User: The target is guanylate kinase from Prochlorococcus marinus.

Target sequence: MSSLGNLTVLTGPSGVGKGTIVRKILESHSDVWLSISATTRQPRSGEIDGEHYFFLEKKQFQEIIDKDGFLEWASFSNNFYGTPKKIVKEKIEKGTNVLLEIELEGARQIRKSFPEAFQIFLAPPNLYELEKRIRGRGTETEESIRDRLSIAEKELIAQKEFDAVVINEDIEKAFKEIEGFMGLKL

Starting minibinder: REIDREAFRRLEPDQRRAFYRILYREQGASEEEIDAAIARGERGEDDDEIFERASESPRFLAFYDRVVR

Backbone model:
């Protein structure tokens, strides 16, 4: 009897280190598949359908919405982005560990559409450390920094909505904790 | 379904805390109540009723099956 796969959601404020964690997971675990979003925006030079995104026409995207075919979807910069249910469920049925990196509102939708998903919030040690990371880039206006910190503060309050909170103070420790929650290499 | 208590107690502490959050949150517990339950579990003071409730929680069982194996 083959084991079913699972769905893990990783959420956290911009700058917290989600991308680094995802890369380490994918490099260490060939049985983990990073979910590919569908989008209505046009492909950029070098982007490949089915690798970077599933590039859909707006009509196609709307048809999937109408059939409740997304785990989550949202509008961004006059385009739609969403996580197709079908491919995620197919991967899980074949025993694949699916990883989904999404924003807070997407995670909230998935709690309704796929309540069995395990949801991890990746947090900075505190808001001050996150602020230092944002300011350290040196390319932001004070207004932009204030806006990003306001968003991050609301996201940090929302961490209580998640099944687990992993503090990214030490990247290797955070990575190991997330591996454990995903049931990898225990 | 029956939960293997010994296997549960051998989990990593962060995994056990996630189990407590899943279960107690479903019961409407506050974050303070969840923290207290975690502290009791870390002292080995769990009661039998919590494991019976766990066996009836689909979200708990999904996570249990993922990590206990």
């Amino acid at each position: 009897m083959s084991s079913l796969g699972n769905l893990t959601v990783l959420t956290g404020p911009s700058g917290v280190g989600k991308g680094t964690i995802v890369r380490k997971i994918l490099e260490s675990h060939s049985d983990v598949w990073l979910s590919i979003s569908a989008t209505t925006r046009q492909p950029r030079s070098g982007e490949i359908d089915g690798e970077h995104y599933f590039f859909l026409e707006k009509k196609q995207f709307q048809e999937i919405i109408d059939k409740d075919g997304f785990l989550e979807w949202a509008s961004f910069s006059n385009n739609f982005y969403g996580t197709p249910k079908k491919i995620v469920k197919e991967k899980i049925e074949k025993g694949t560990n699916v990883l989904l990196e999404i924003e807070l509102e997407g995670a909230r939708q998935i709690r309704k559409s796929f309540p069995e998903a395990f949801q991890i919030f990746l947090a900075p040690p505190n808001l001050y450390e996150l602020e230092k990371r944002i300011r350290g880039r040196g390319t932001e206006t004070e207004e932009s920094i204030r806006d990003r910190l306001s968003i991050a503060e609301k996201e940090l309050i929302a961490q209580k909505e998640f099944d687990a909170v992993v503090i990214n103070e030490d990247i290797e420790k955070a990575f190991k904790e997330i591996e454990g929650f995903m049931g990898l290499k225990l | 379904r029956e939960i293997d208590r010994e296997a549960f107690r051998r989990l990593e502490p962060d995994q056990r805390r996630a189990f407590y959050r899943i279960l107690y949150r479903e019961q409407g517990a506050s974050e303070e109540e969840i923290d207290a339950a975690i502290a009791r579990g870390e002292r080995g003071e769990d009661d039998d009723e919590i494991f019976e409730r766990a066996s009836e929680s689909p979200r708990f069982l999904a996570f249990y099956d993922r990590v206990v194996r």

Expert: All structures and binding changes here are computed predictions, not laboratory measurements.

User: What does R to K at binder position 59 do?

Expert: R59 packs against target P115, hydrogen-bonds to the backbone of P115 and A117, and forms a salt bridge with D163. The substitution is predicted to stabilize the complex, making this variant the current lead. Lysine keeps those polar contacts but leans on target E116, while binder R21 gains a hydrogen bond to the D163 backbone. The smaller charged group may fit more easily here.

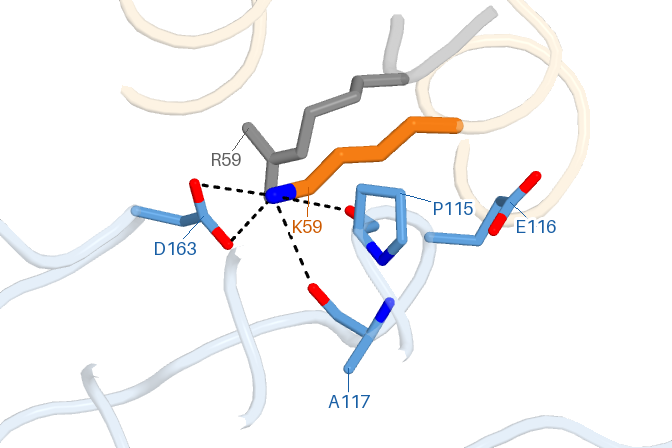
R to K at position 59, with the old side chain gray, the new one orange, and target P115, E116, A117 and D163 blue. Each close-up shows one of several predicted models, with close polar atoms joined by dashes; only those that persist from model to model count as bonds in the text.

User: What about E to A at position 49, S to A at 55 and P to R at 58?

Expert: Of these, only P58 reaches the target, grazing E116. The variant scores slightly above the current lead and replaces it. The alanines make no lasting contact, and R58 also just grazes E116. All three new residues favor helices, which might help, but their effects cannot be separated.

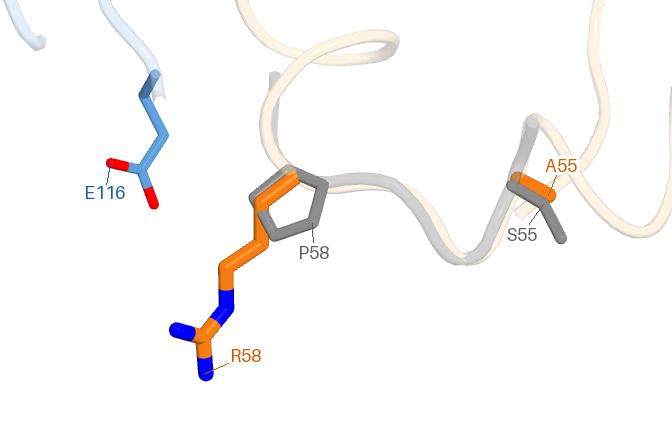
P to R at position 58 and S to A at 55, with target E116.

User: And Q to F at position 15 with K to R at 59?

Expert: Q15 hydrogen-bonds to the target's G180 backbone and rests on F181, while K59 pairs with target D163. This combination is predicted to destabilize the complex greatly. F15 lies against G180 and F181 without the hydrogen bond, and R59 resumes its original contacts. The rigid ring may fit poorly, though arginine could share the blame.

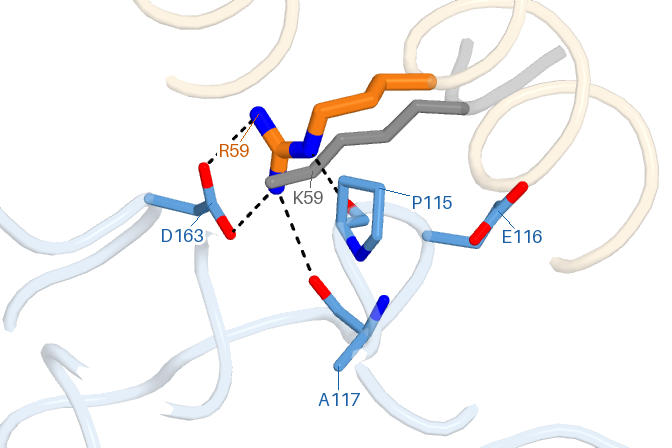
K to R at position 59, beside target P115, E116, A117 and D163.

User: How do D to R at position 14, I to V at 22 and I to V at 38 fare?

Expert: D14 touches target F181 and sits near the similarly charged E177. I22 rests on target F118, and I38 has no steady partner. The variant scores below the current lead. R14 forms a salt bridge with E177 but leaves F181, and the shorter V22 no longer reaches F118. Lost packing on both rings may outweigh the improved charge pairing.

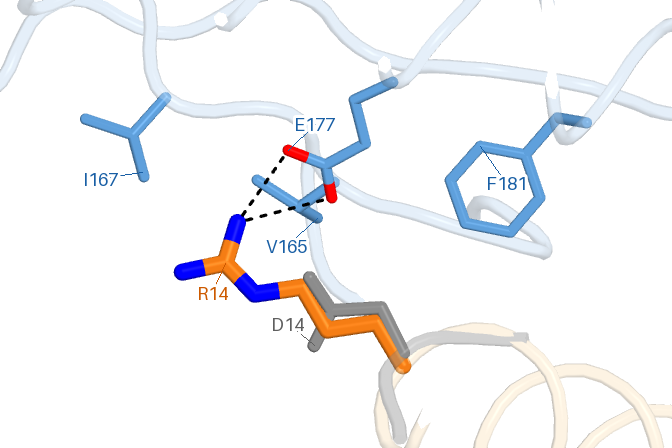
D to R at position 14, with target V165, I167, E177 and F181.

User: What happens with V to Y at position 67?

Expert: V67 only brushes target G180, F181 and G183. Tyrosine scores far below the current lead. It hydrogen-bonds to the backbone of G180 and F181, but binder Q15 loses its packing on F181, as does binder R21 on target D163. The bulky ring probably makes its contacts at the expense of the other binding helix.

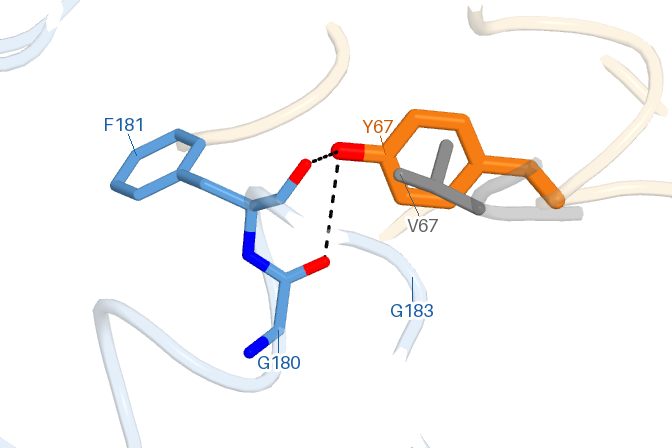
V to Y at position 67, near target G180, F181 and G183.

User: What about Q to L at position 15 with K to R at 59?

Expert: Q15 still contacts target G180 and F181, and K59 spans target P115 to A117 and D163. This pair is predicted to stabilize the complex and gives the new current lead. L15 packs against F181 without the G180 hydrogen bond, and R59 keeps the salt bridge. Only position 15 distinguishes this from the phenylalanine variant, suggesting that leucine's smaller hydrophobic side chain suits F181 better than another ring.

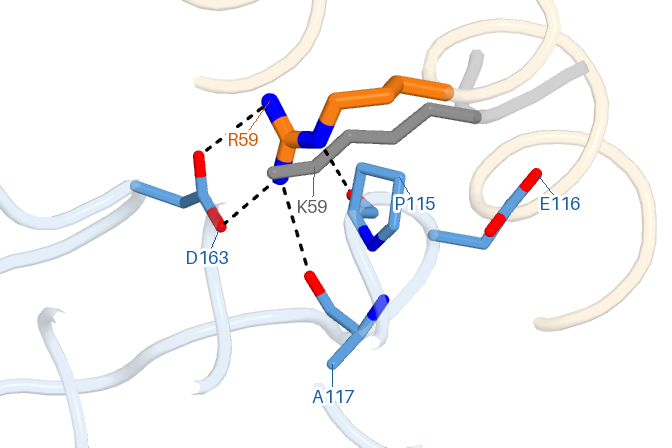
K to R at position 59, among target P115, E116, A117 and D163.

User: And L to D at position 15 with V to L at 67?

Expert: L15 sits on target F181, which V67 skims. The result falls far below the current lead, with no reliable binding arrangement to interpret. Placing a charge against F181 is plausibly costly, but enlarging position 67 may also hurt.

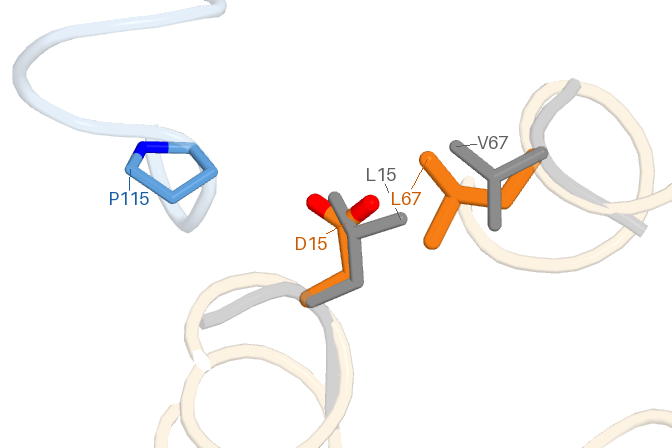
L to D at position 15 and V to L at 67, with target P115 and the old binder overlaid on the new pose.

User: What do R to H at position 21 and R to A at 66 do?

Expert: R21 touches target D163. R66 lies against target N6 and M182 and hydrogen-bonds to T8 and the backbone of L7 and F181. Strong destabilization is predicted, and the binder's placement becomes uncertain. Alanine cannot reproduce the R66 network, a likely cause, although histidine may contribute.

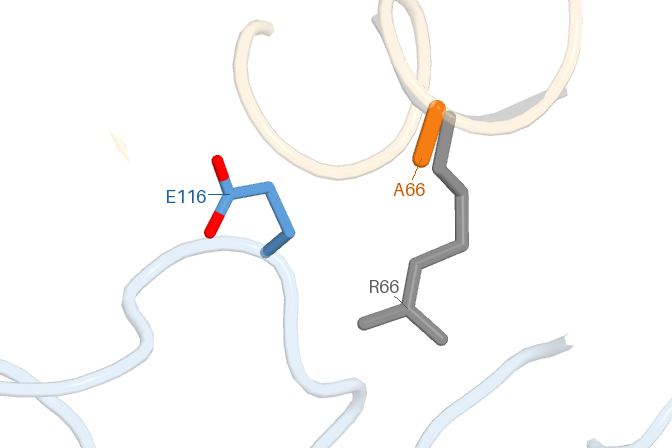
R to A at position 66, with target E116 and the old binder superimposed on the new pose.

User: How about L to Q at position 15 and R to P at 58?

Expert: In the current lead, L15 contacts target F181, and R58 now forms a salt bridge with target E116. Reverting both scores far below it. Q15 regains its hydrogen bond to target G180, but P58 hardly reaches E116. That bond apparently cannot repay the loss of both leucine and the charge pair.

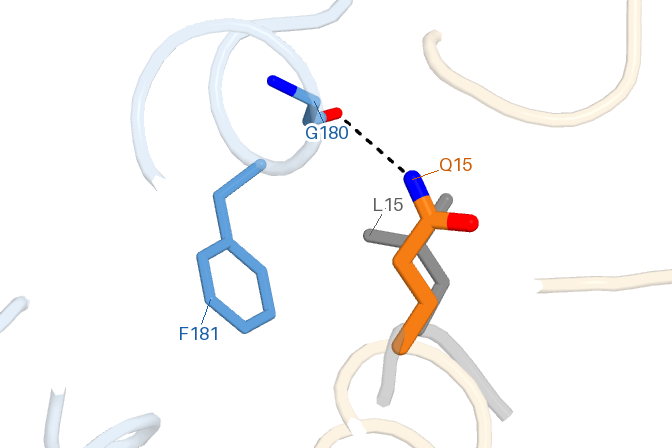
L to Q at position 15, beside target G180 and F181.

User: What follows from R to Y at position 21, R to M at 59 and V to Y at 67?

Expert: Both arginines contact target D163, while V67 lightly touches the target around F181. The trio is predicted to destabilize the complex severely, leaving no trustworthy pose. Methionine cannot form the salt bridge, and Y67 is unfavorable alone, so several causes are plausible.

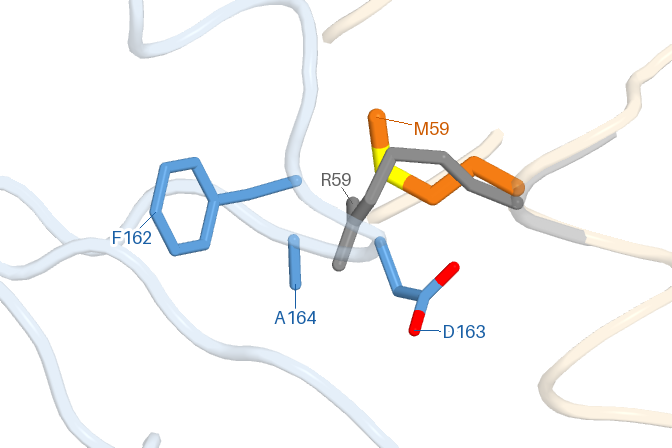
R to M at position 59, with target F162, D163 and A164 and the old binder laid over the new pose.

User: And F to L at position 19 with R to K at 59?

Expert: F19 has no persistent target contact, while R59 engages target P115, A117 and D163. This variant scores above the current lead and takes its place. K59 keeps the A117 hydrogen bond and D163 salt bridge and rests on target E116. Binder R25 also pairs with D163, and binder R69 meets target K185. Lysine's earlier gain suggests it helps again, while any effect of L19, still without steady contact, is presumably indirect.

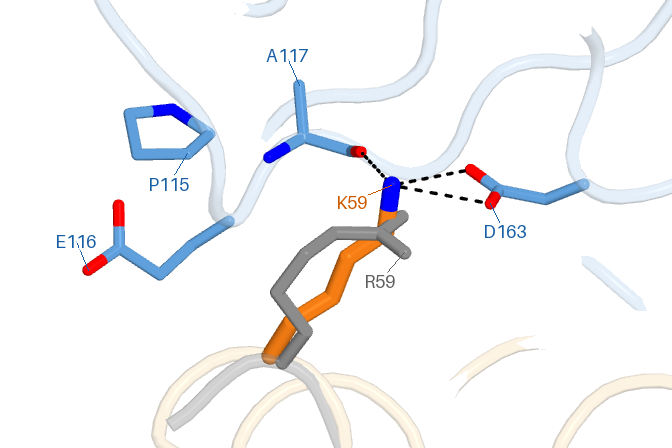
R to K at position 59, with target P115, E116, A117 and D163.

User: What about K to R at position 59 with F to L at 63?

Expert: K59 contacts target E116, A117 and D163, and F63 spans target F118 and F181. The pair scores far below the current lead. L63 reaches only F118, and although R59 keeps its salt bridge to D163, binder R25 loses its own. Either loss could matter.

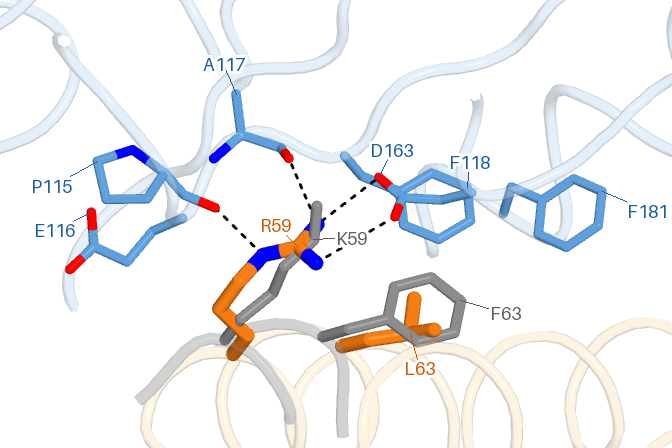
K to R at position 59 and F to L at 63, with target residues including F118, D163 and F181.

User: How do R to Y at position 66 and R to Q at 69 compare?

Expert: R66 links target N6, L7 and T8 with F181 and M182, while R69 contacts target G183 and K185. A large destabilization is predicted. Y66 hydrogen-bonds to target N97 and M182 instead, Q69 moves to target S3 and L4, and binder F63 loses F181. The new contacts seem a poor substitute for the arginines' network.

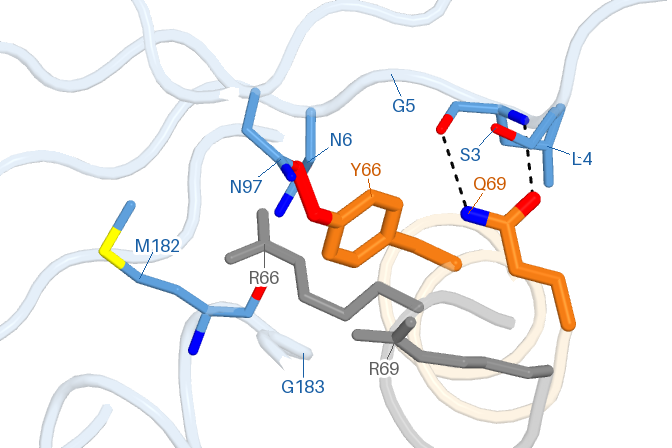
R to Y at position 66 and R to Q at 69, with target residues including L4, N6, N97 and M182.

User: And F to I at position 63?

Expert: F63 lies against target F118 and F181. Isoleucine scores far below the current lead. Like leucine, it touches only F118, and binder D14 also loses F181. This lone substitution suggests that hydrophobicity is insufficient without the reach to span both rings.

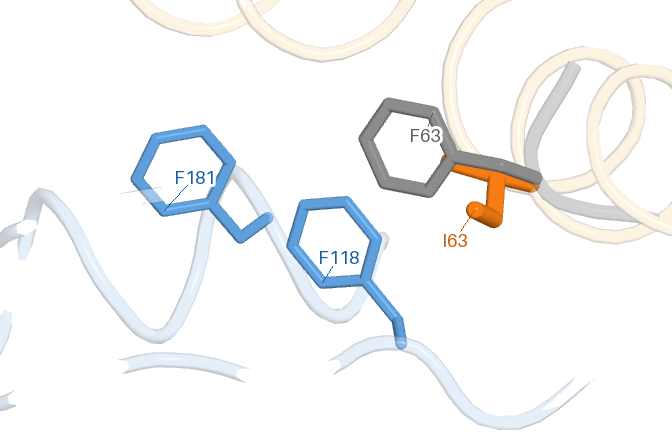
F to I at position 63, beside target F118 and F181.

User: Which design is best overall, and what does this target want?

Expert: The best carries L15, L19, A49, A55, R58 and K59, and scores far above the start with a confidently predicted interface.

Its sequence: REIDREAFRRLEPDLRRALYRILYREQGASEEEIDAAIARGERGEDDDAIFERAAESRKFLAFYDRVVR

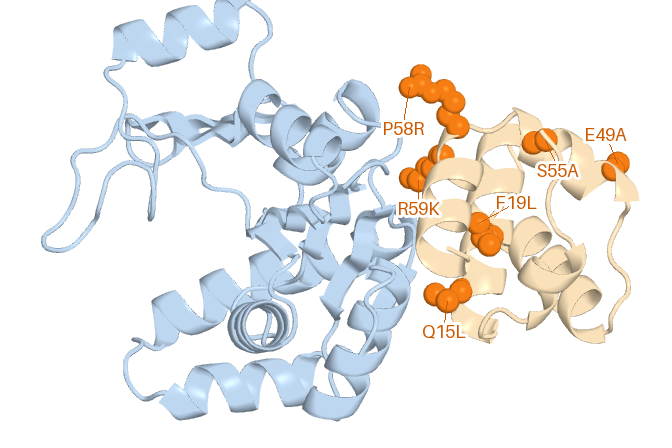
The final complex, with the target pale blue, the binder pale orange and side chains that differ from the start as orange spheres.

The predictions favor two binder helices covering target F118 and F181, with phenylalanine at 63 spanning both, leucine at 15 on F181, and A18 and I22 on F118. Around this patch they favor positive binder side chains: lysine at 59 and arginine at 25 for target D163 and nearby backbone, arginine at 58 for target E116, and arginine at 66 for target L7, T8 and F181. Support for the arginines comes from contacts or combined substitutions only.

They disfavor aliphatic replacements at binder position 63, phenylalanine and probably aspartate at 15, and tyrosine at 67. New polar contacts appear not to pay when they cost packing on the target's two rings.